# Side-chain replacements in a nanobody against a Desulfuribacillus spore coat protein

A helical surface that mixes leucines with asparagines and charged residues sets a binder two tasks: covering exposed hydrocarbon, and supplying partners for the polar groups it shields from water. The target here, a spore coat protein from Desulfuribacillus, presented such a surface. All structures and binding outcomes described below were computed rather than measured.

Target sequence: MSNMSPMKQMTLSEKDLMYINDELNTELLMVKRYHEAAQQVTDQELQHAFRQACDMHQRHYQTILSHLQGMSQGQMQ

Starting nanobody: QVQLQESGGGLVQSGGSLRLSCAASRNIFGDGTMGWYRQAPGNQRELVASIVGTSVGLYVDSVKGRFTISRDIAENTVYLQMNSLNPEDTAVYYCKGNIVTSPGKTSYWGKGTQVTVSS

This is the structural model for those sequences.
Amino acid sequence: MSNMSPMKQMTLSEKDLMYINDELNTELLMVKRYHEAAQQVTDQELQHAFRQACDMHQRHYQTILSHLQGMSQGQMQ
Amino acid sequence: QVQLQESGGGLVQSGGSLRLSCAASRNIFGDGTMGWYRQAPGNQRELVASIVGTSVGLYVDSVKGRFTISRDIAENTVYLQMNSLNPEDTAVYYCKGNIVTSPGKTSYWGKGTQVTVSS
Repeated sequence: MSNMSPMKQMTLSEKDLMYINDELNTELLMVKRYHEAAQQVTDQELQHAFRQACDMHQRHYQTILSHLQGMSQGQMQ
Repeated sequence: QVQLQESGGGLVQSGGSLRLSCAASRNIFGDGTMGWYRQAPGNQRELVASIVGTSVGLYVDSVKGRFTISRDIAENTVYLQMNSLNPEDTAVYYCKGNIVTSPGKTSYWGKGTQVTVSS
């Protein structure tokens, strides 16, 4: 395999792709965990904090994806 | 339990094309990433393409522009269209699915399908 190094913005080696997949799957896990946590607690301030955390991880997911493809958040929702 | 079954491998001439399919036994699309890996004799299994969501394909440089990953959500199937094949693409190709559920993540592998590219 020749020329696997970055030559342009967002060049992907196999190792880069593996890290990206791990990070995307982790962000999705955190979204799901905070979503479930918000549904299970009765304290309103805690519910709000969990929803905010859920939203933050959704934004992280879209930010990562946008850098990879130059795509807007709308394609992944 | 999720089972992944690859198909579409075979023997092809250099410059030829093949389309691999990976059928899942239940709907797992829309959760984690799914990907195609390959393993040539004497080498480690390497990731070559992955799909995020329904349509965002990511590729390593060695296959970019030649391979296209796609999925059919209704059929629970992921595809790898492989064009302009060369002998260096000869390998067993594996499908991997990632299931992301709270509280954790689980991965599933297919059994593999052989792709052989002759000169």

Residues are numbered sequentially along each chain, not by an antibody scheme.

## 1. Leu58 to Phe

Changing the binder's Leu58 to Phe, in CDR2, made predicted binding much weaker. Leucine had rested against target Leu12, Leu17 and Leu68, whereas the mutant could not be placed reliably. A rigid aromatic ring may have fitted this aliphatic patch poorly.

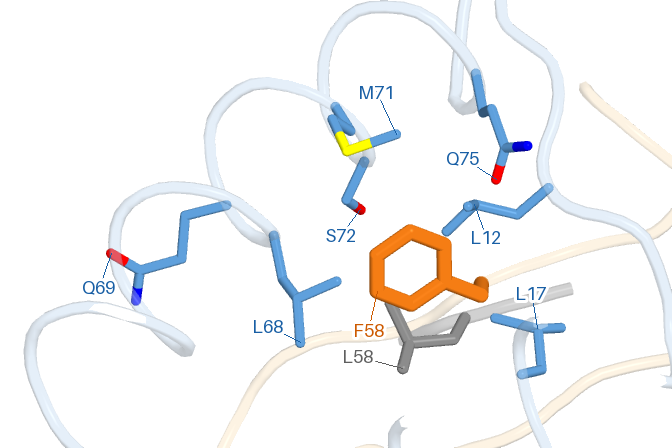
Leu58 to Phe near target Leu12, Leu17 and Leu68, with the old side chain gray, the new one orange and target residues blue. Throughout, dashed lines are the polar contacts of just the one model drawn; the text follows the consensus of the predictions, so the two can differ.

## 2. Asp31 to Leu and Ser102 to Arg

Predicted affinity fell sharply with Asp31 to Leu in CDR1 and Ser102 to Arg in CDR3. Asp31 had formed a salt bridge with target Lys32, and Ser102 a hydrogen bond to target Glu36. No dependable complex emerged. Losing the bridge or bringing arginine near target Lys32 and Arg33 could each have been costly.

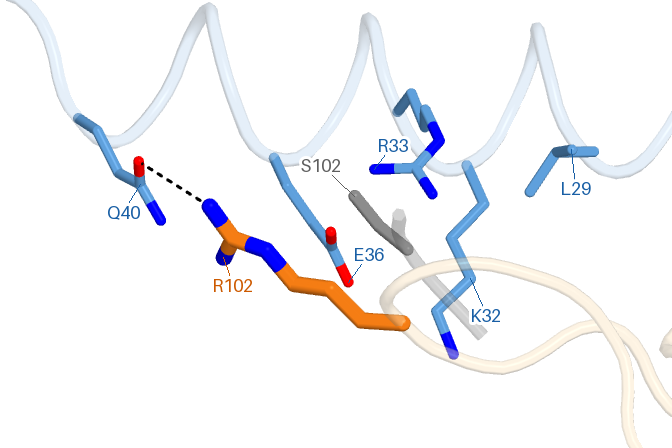
Ser102 to Arg beside target Lys32, Arg33 and Glu36.

## 3. Val100 to Tyr and Thr101 to Asn

The CDR3 mutant combining Val100 to Tyr and Thr101 to Asn came out far behind in the prediction. Val100 had nestled against target Asn25, Leu28 and Leu29, while Thr101 made little contact. Tyrosine might have been too bulky, but the mutant's position was uncertain and neither replacement was tested alone.

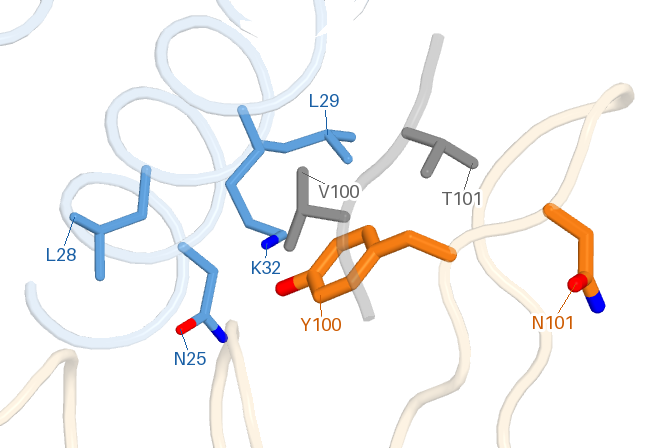
Val100 to Tyr and Thr101 to Asn near target Asn25, Leu28, Leu29 and Lys32.

## 4. Gly104 to Ser

With Gly104 to Ser in CDR3, predicted affinity rose, and this mutant became the best design so far. Both residues only grazed target Leu29. Elsewhere, binder Asn98 gained contact with target Asn25, and binder Leu47 lost a backbone hydrogen bond to target Glu14. Serine, being less flexible than glycine, may have steadied the loop.

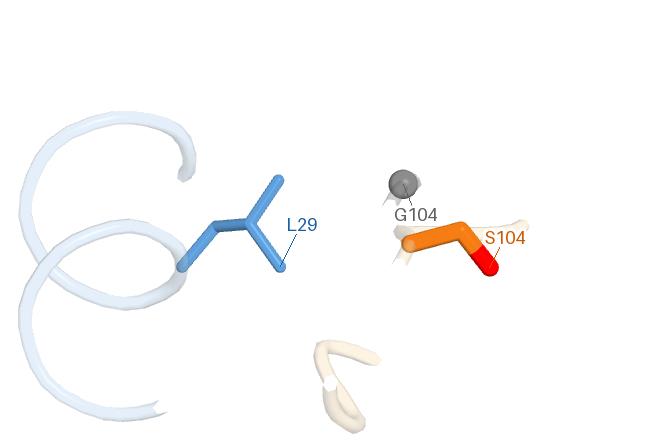
Gly104 to Ser beside target Leu29.

## 5. Thr33 to Ser and Ser102 to Gly

Thr33 to Ser in CDR1, together with Ser102 to Gly, gave much lower predicted affinity and no trustworthy complex. Thr33 had hydrogen-bonded to target Asn21 and Asn25 while touching Leu24. The pair removed a methyl group there and the hydroxyl that met target Glu36, and either loss could have mattered.

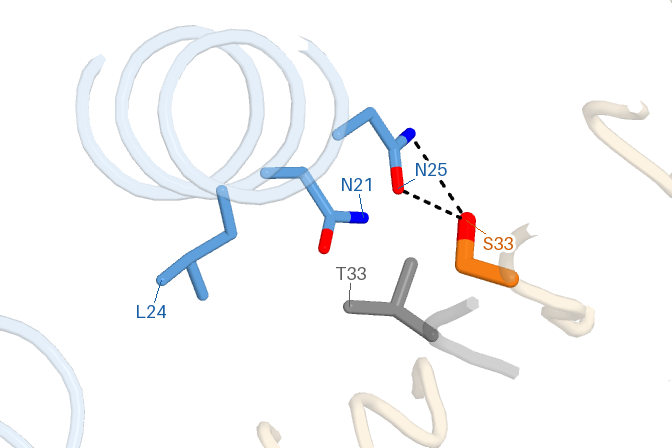
Thr33 to Ser among target Asn21, Leu24 and Asn25.

## 6. Gly57 to Thr

Predicted binding was far weaker after Gly57 to Thr in CDR2. Glycine had only brushed target Ser72, and the mutant's placement was unreliable, so contacts offered no explanation. The loop may have needed a backbone conformation that threonine disfavors.

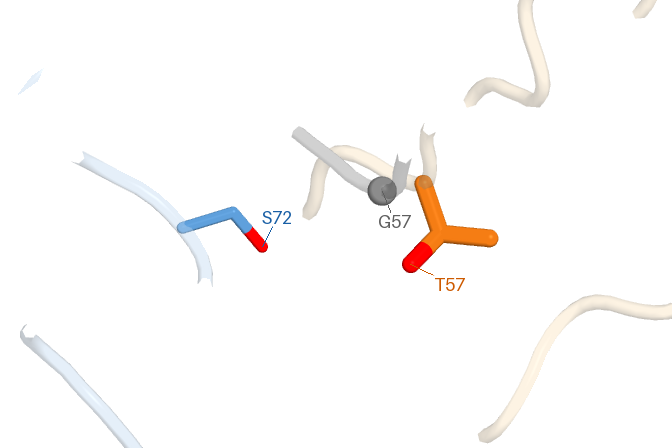
Gly57 to Thr beside target Ser72.

## 7. Val56 to Ile

Val56 to Ile, in CDR2, came out ahead in the prediction and joined Ser104 in the best design so far. The side chain kept contact with target Gln69 and exchanged Leu65 for Leu68, perhaps covering this hydrophobic surface better with its extra carbon. Binder Leu47 also regained its hydrogen bond to target Glu14.

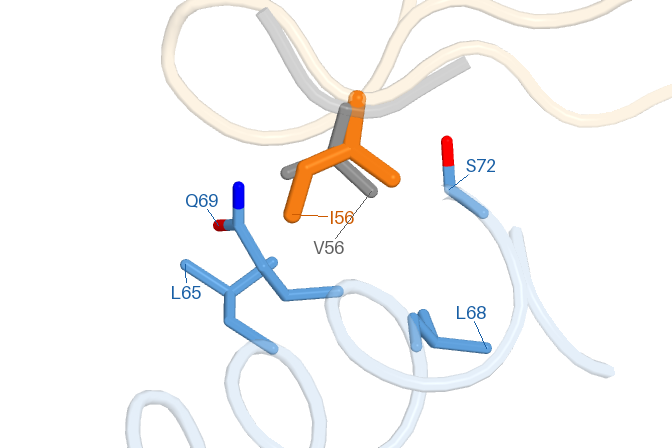
Val56 to Ile near target Leu65, Leu68 and Gln69.

## 8. Ser50 to Thr

Predicted affinity fell with Ser50 to Thr in CDR2. Both residues touched target Leu17 and hydrogen-bonded to Asn21, so the contacts did not account for the decline.

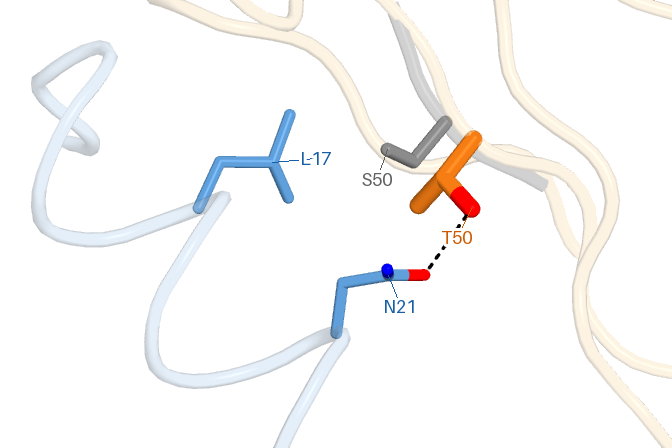
Ser50 to Thr beside target Leu17 and Asn21.

## 9. Ser102 to Leu

Ser102 to Leu left predicted binding much weaker. Leucine lay against target Lys32, Arg33 and Glu36 but could not reproduce serine's hydrogen bond to Glu36. Covering a carboxylate without offering a donor was probably unfavorable. Binder Asn98 also parted from target Asn25.

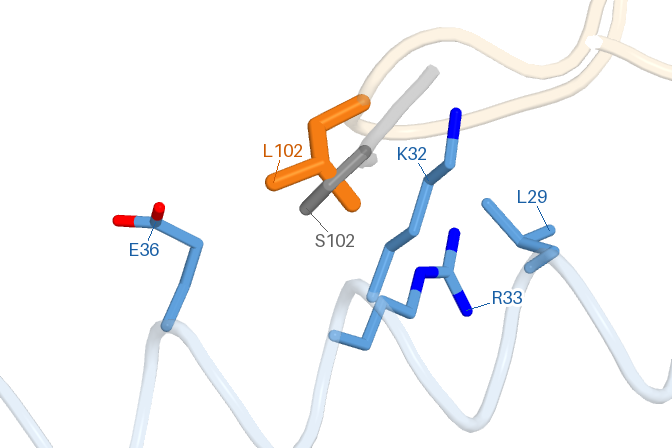
Ser102 to Leu near target Lys32, Arg33 and Glu36.

## 10. Ser50 to Thr and Ser102 to Leu

Combining Ser50 to Thr with Ser102 to Leu put the mutant far behind in the prediction. The hydrogen bond to target Asn21 survived, but that to Glu36 was again absent. New contacts, including a backbone hydrogen bond from binder Tyr59 to target Gln75, apparently did not compensate.

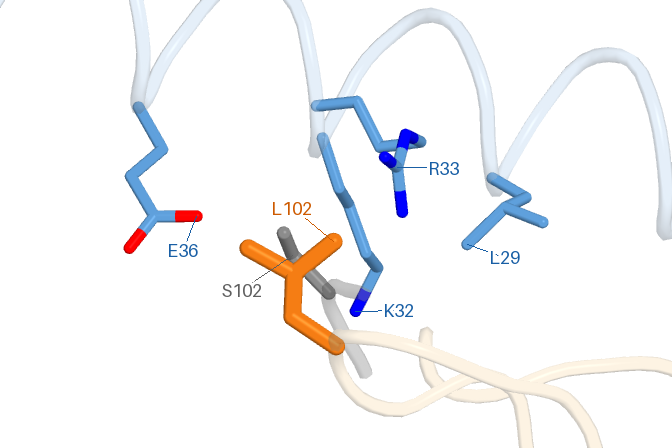
Ser102 to Leu in the double mutant, with target Lys32, Arg33 and Glu36.

## 11. Ser102 to Leu and Lys105 to Val

Predicted affinity was lower when Ser102 to Leu accompanied Lys105 to Val in CDR3. Lys105 had formed a salt bridge with target Asp22, hydrogen-bonded to Thr26 and touched Asn25 and Leu29; valine retained only Asn25. Yet the decline was smaller than with Leu102 alone, suggesting that valine helped in this background.

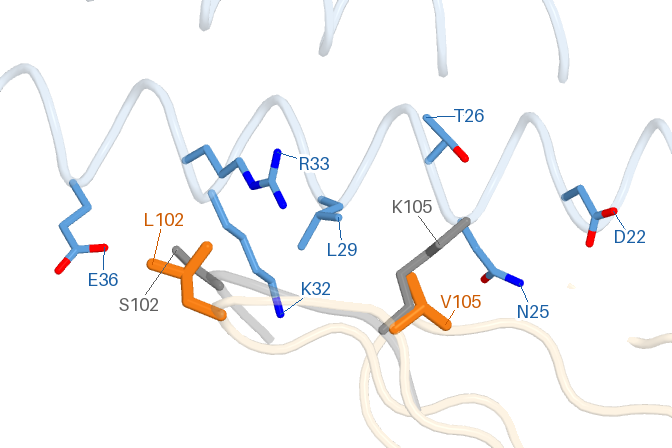
Ser102 to Leu and Lys105 to Val near target Asp22, Asn25, Thr26 and Glu36.

## 12. Ser102 to Trp

With Ser102 to Trp, predicted affinity fell steeply. The indole spread over target Leu29, Lys32, Arg33 and Glu36 without hydrogen-bonding to the glutamate. Broader coverage seemed a poor substitute for that polar interaction.

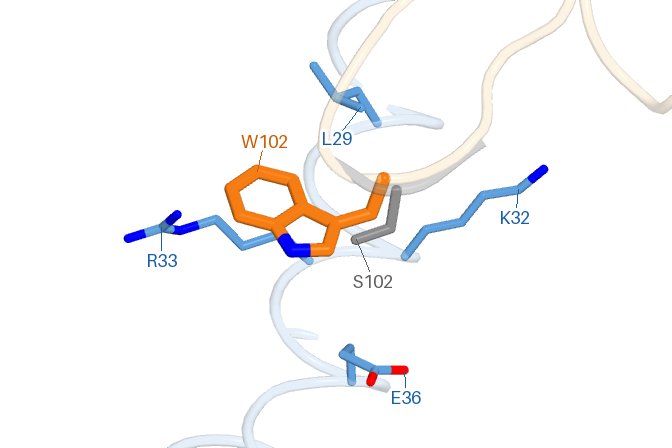
Ser102 to Trp beside target Leu29, Lys32, Arg33 and Glu36.

## 13. Gly32 to Asn

The CDR1 replacement Gly32 to Asn gave far weaker predicted binding. Neither residue made much contact, but binder Asp31 lost its salt bridge to target Lys32, and binder Thr33 its hydrogen bond to target Asn21. The added side chain may have distorted the loop.

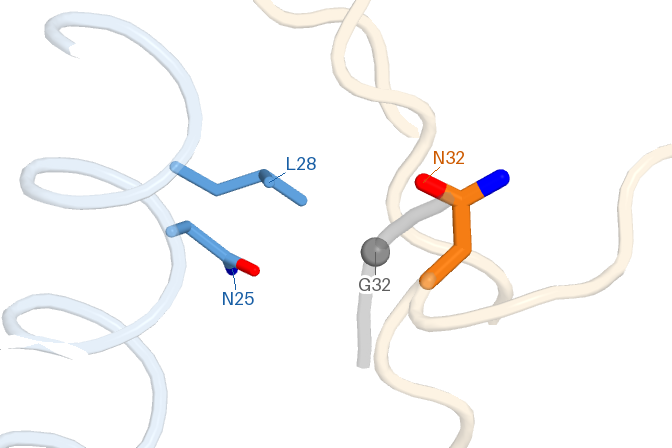
Gly32 to Asn near target Asn25 and Leu28.

## 14. Ser102 to Asn

Ser102 to Asn came out far behind in the prediction. The nanobody sat differently on the target, and Asn102 found no lasting partner. Polarity alone thus seemed insufficient, perhaps because the bond to target Glu36 depended on serine's short reach.

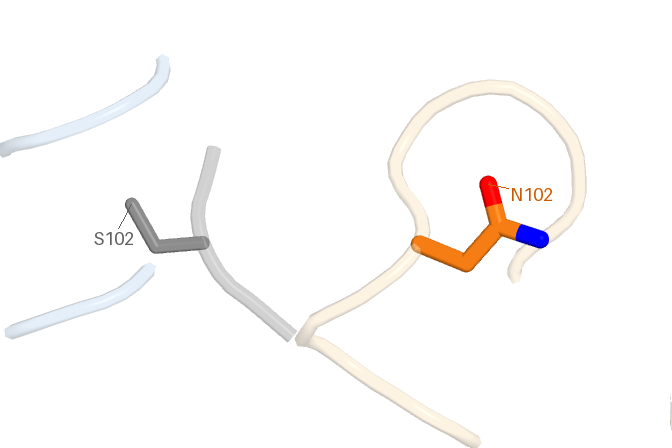
Ser102 to Asn, with the old binder laid onto the new pose and no target residue close enough to draw.

## 15. Ile56 to His

Predicted affinity was much lower for Ile56 to His. Histidine hydrogen-bonded to target Gln69 and touched Leu65 instead of Leu68, while binder Leu47 lost its bond to target Glu14. The polar ring probably suited these leucines less well than an aliphatic chain.

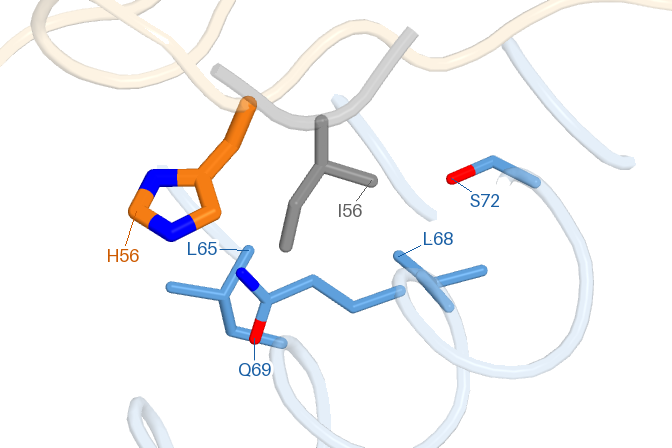
Ile56 to His near target Leu65, Leu68 and Gln69.

## 16. Val100 to Met and Ser104 to Gly

Val100 to Met, paired with Ser104 to Gly, made predicted binding far weaker and left the complex poorly defined. The reversion undid an earlier gain, and flexible methionine may also have disturbed valine's fit against target Leu28 and Leu29, although it was never tested separately.

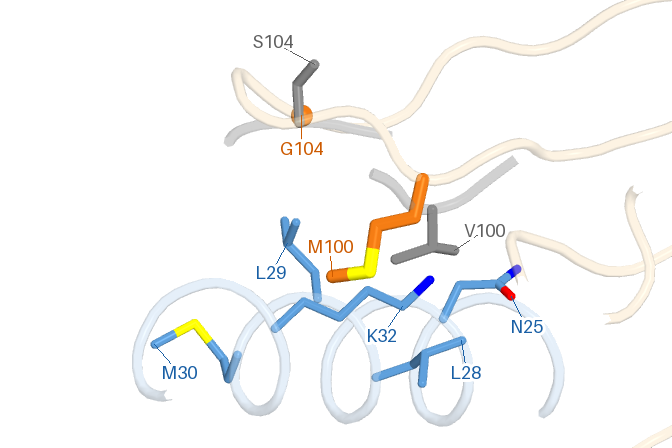
Val100 to Met and Ser104 to Gly, laid onto the earlier design's pose near target Asn25, Leu28, Leu29 and Lys32.

## 17. Met34 to Leu and Gly53 to Asp

A large fall in predicted affinity followed Met34 to Leu in CDR1 and Gly53 to Asp in CDR2. Both original residues had been marginal to the interface. Leu34 made no stable contact, Asp53 put a charge against target Leu65, and binder Thr33 lost contacts with target Leu24 and Asn25. Either replacement could have been responsible.

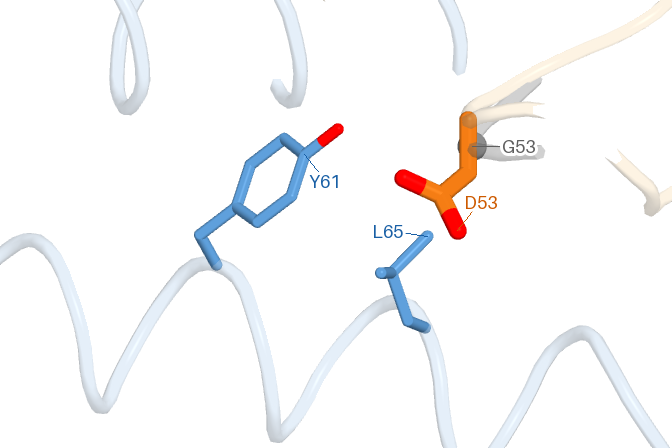
Gly53 to Asp beside target Tyr61 and Leu65.

## 18. Ser50 to Trp and Lys105 to Val

Predicted binding was stronger with Ser50 to Trp and Lys105 to Val, and both were kept. Tryptophan exchanged serine's hydrogen bond to target Asn21 for one to the Leu17 backbone, and covered Ile20, Asn21, Leu24 and Leu68. Val105 gave up lysine's polar bonds but still touched target Asn25 and Leu29. Greater hydrophobic burial plausibly helped, though neither replacement could be credited alone.

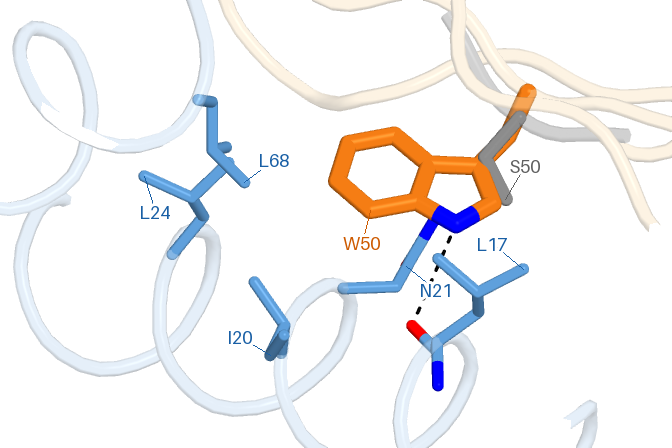
Ser50 to Trp among target Leu17, Ile20, Asn21, Leu24 and Leu68.

## The resulting design and the target's preferences

The best design overall carried Ser50 to Trp, Val56 to Ile, Gly104 to Ser and Lys105 to Val. Its predicted affinity was much higher than the starting nanobody's, and its interface was modelled with moderate confidence.

Final nanobody: QVQLQESGGGLVQSGGSLRLSCAASRNIFGDGTMGWYRQAPGNQRELVAWIVGTSIGLYVDSVKGRFTISRDIAENTVYLQMNSLNPEDTAVYYCKGNIVTSPSVTSYWGKGTQVTVSS

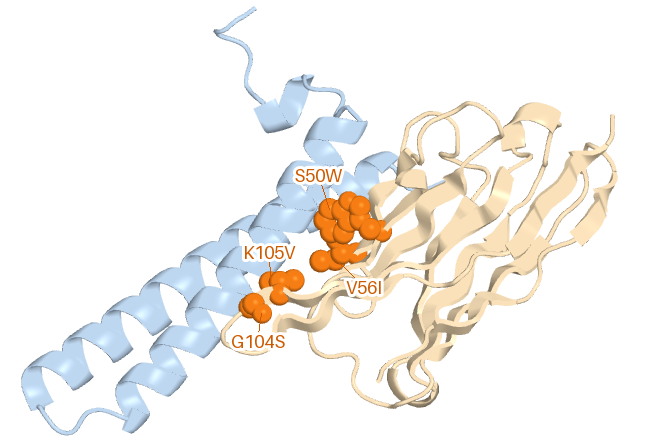
The final complex, with the target pale blue, the binder pale orange and side chains differing from the start as orange spheres.

The predictions favored hydrophobic CDR2 side chains around target Leu68: aliphatic Ile56 and Leu58, and Trp50, which was tested only alongside Val105. In CDR3, compact valines at 100 and 105 covered target Asn25 and Leu29, and serine was preferred to glycine at 104. The favored polar pairings joined binder Asp31 to target Lys32, binder Thr33 to target Asn21 and Asn25, and the small hydroxyl of binder Ser102 to target Glu36.

On the binder, the predictions disfavored larger residues at 102, phenylalanine at 58, histidine at 56 and threonine at 50. They also favored keeping Gly32 and Gly57, where sparse contact had not meant freedom to add a side chain.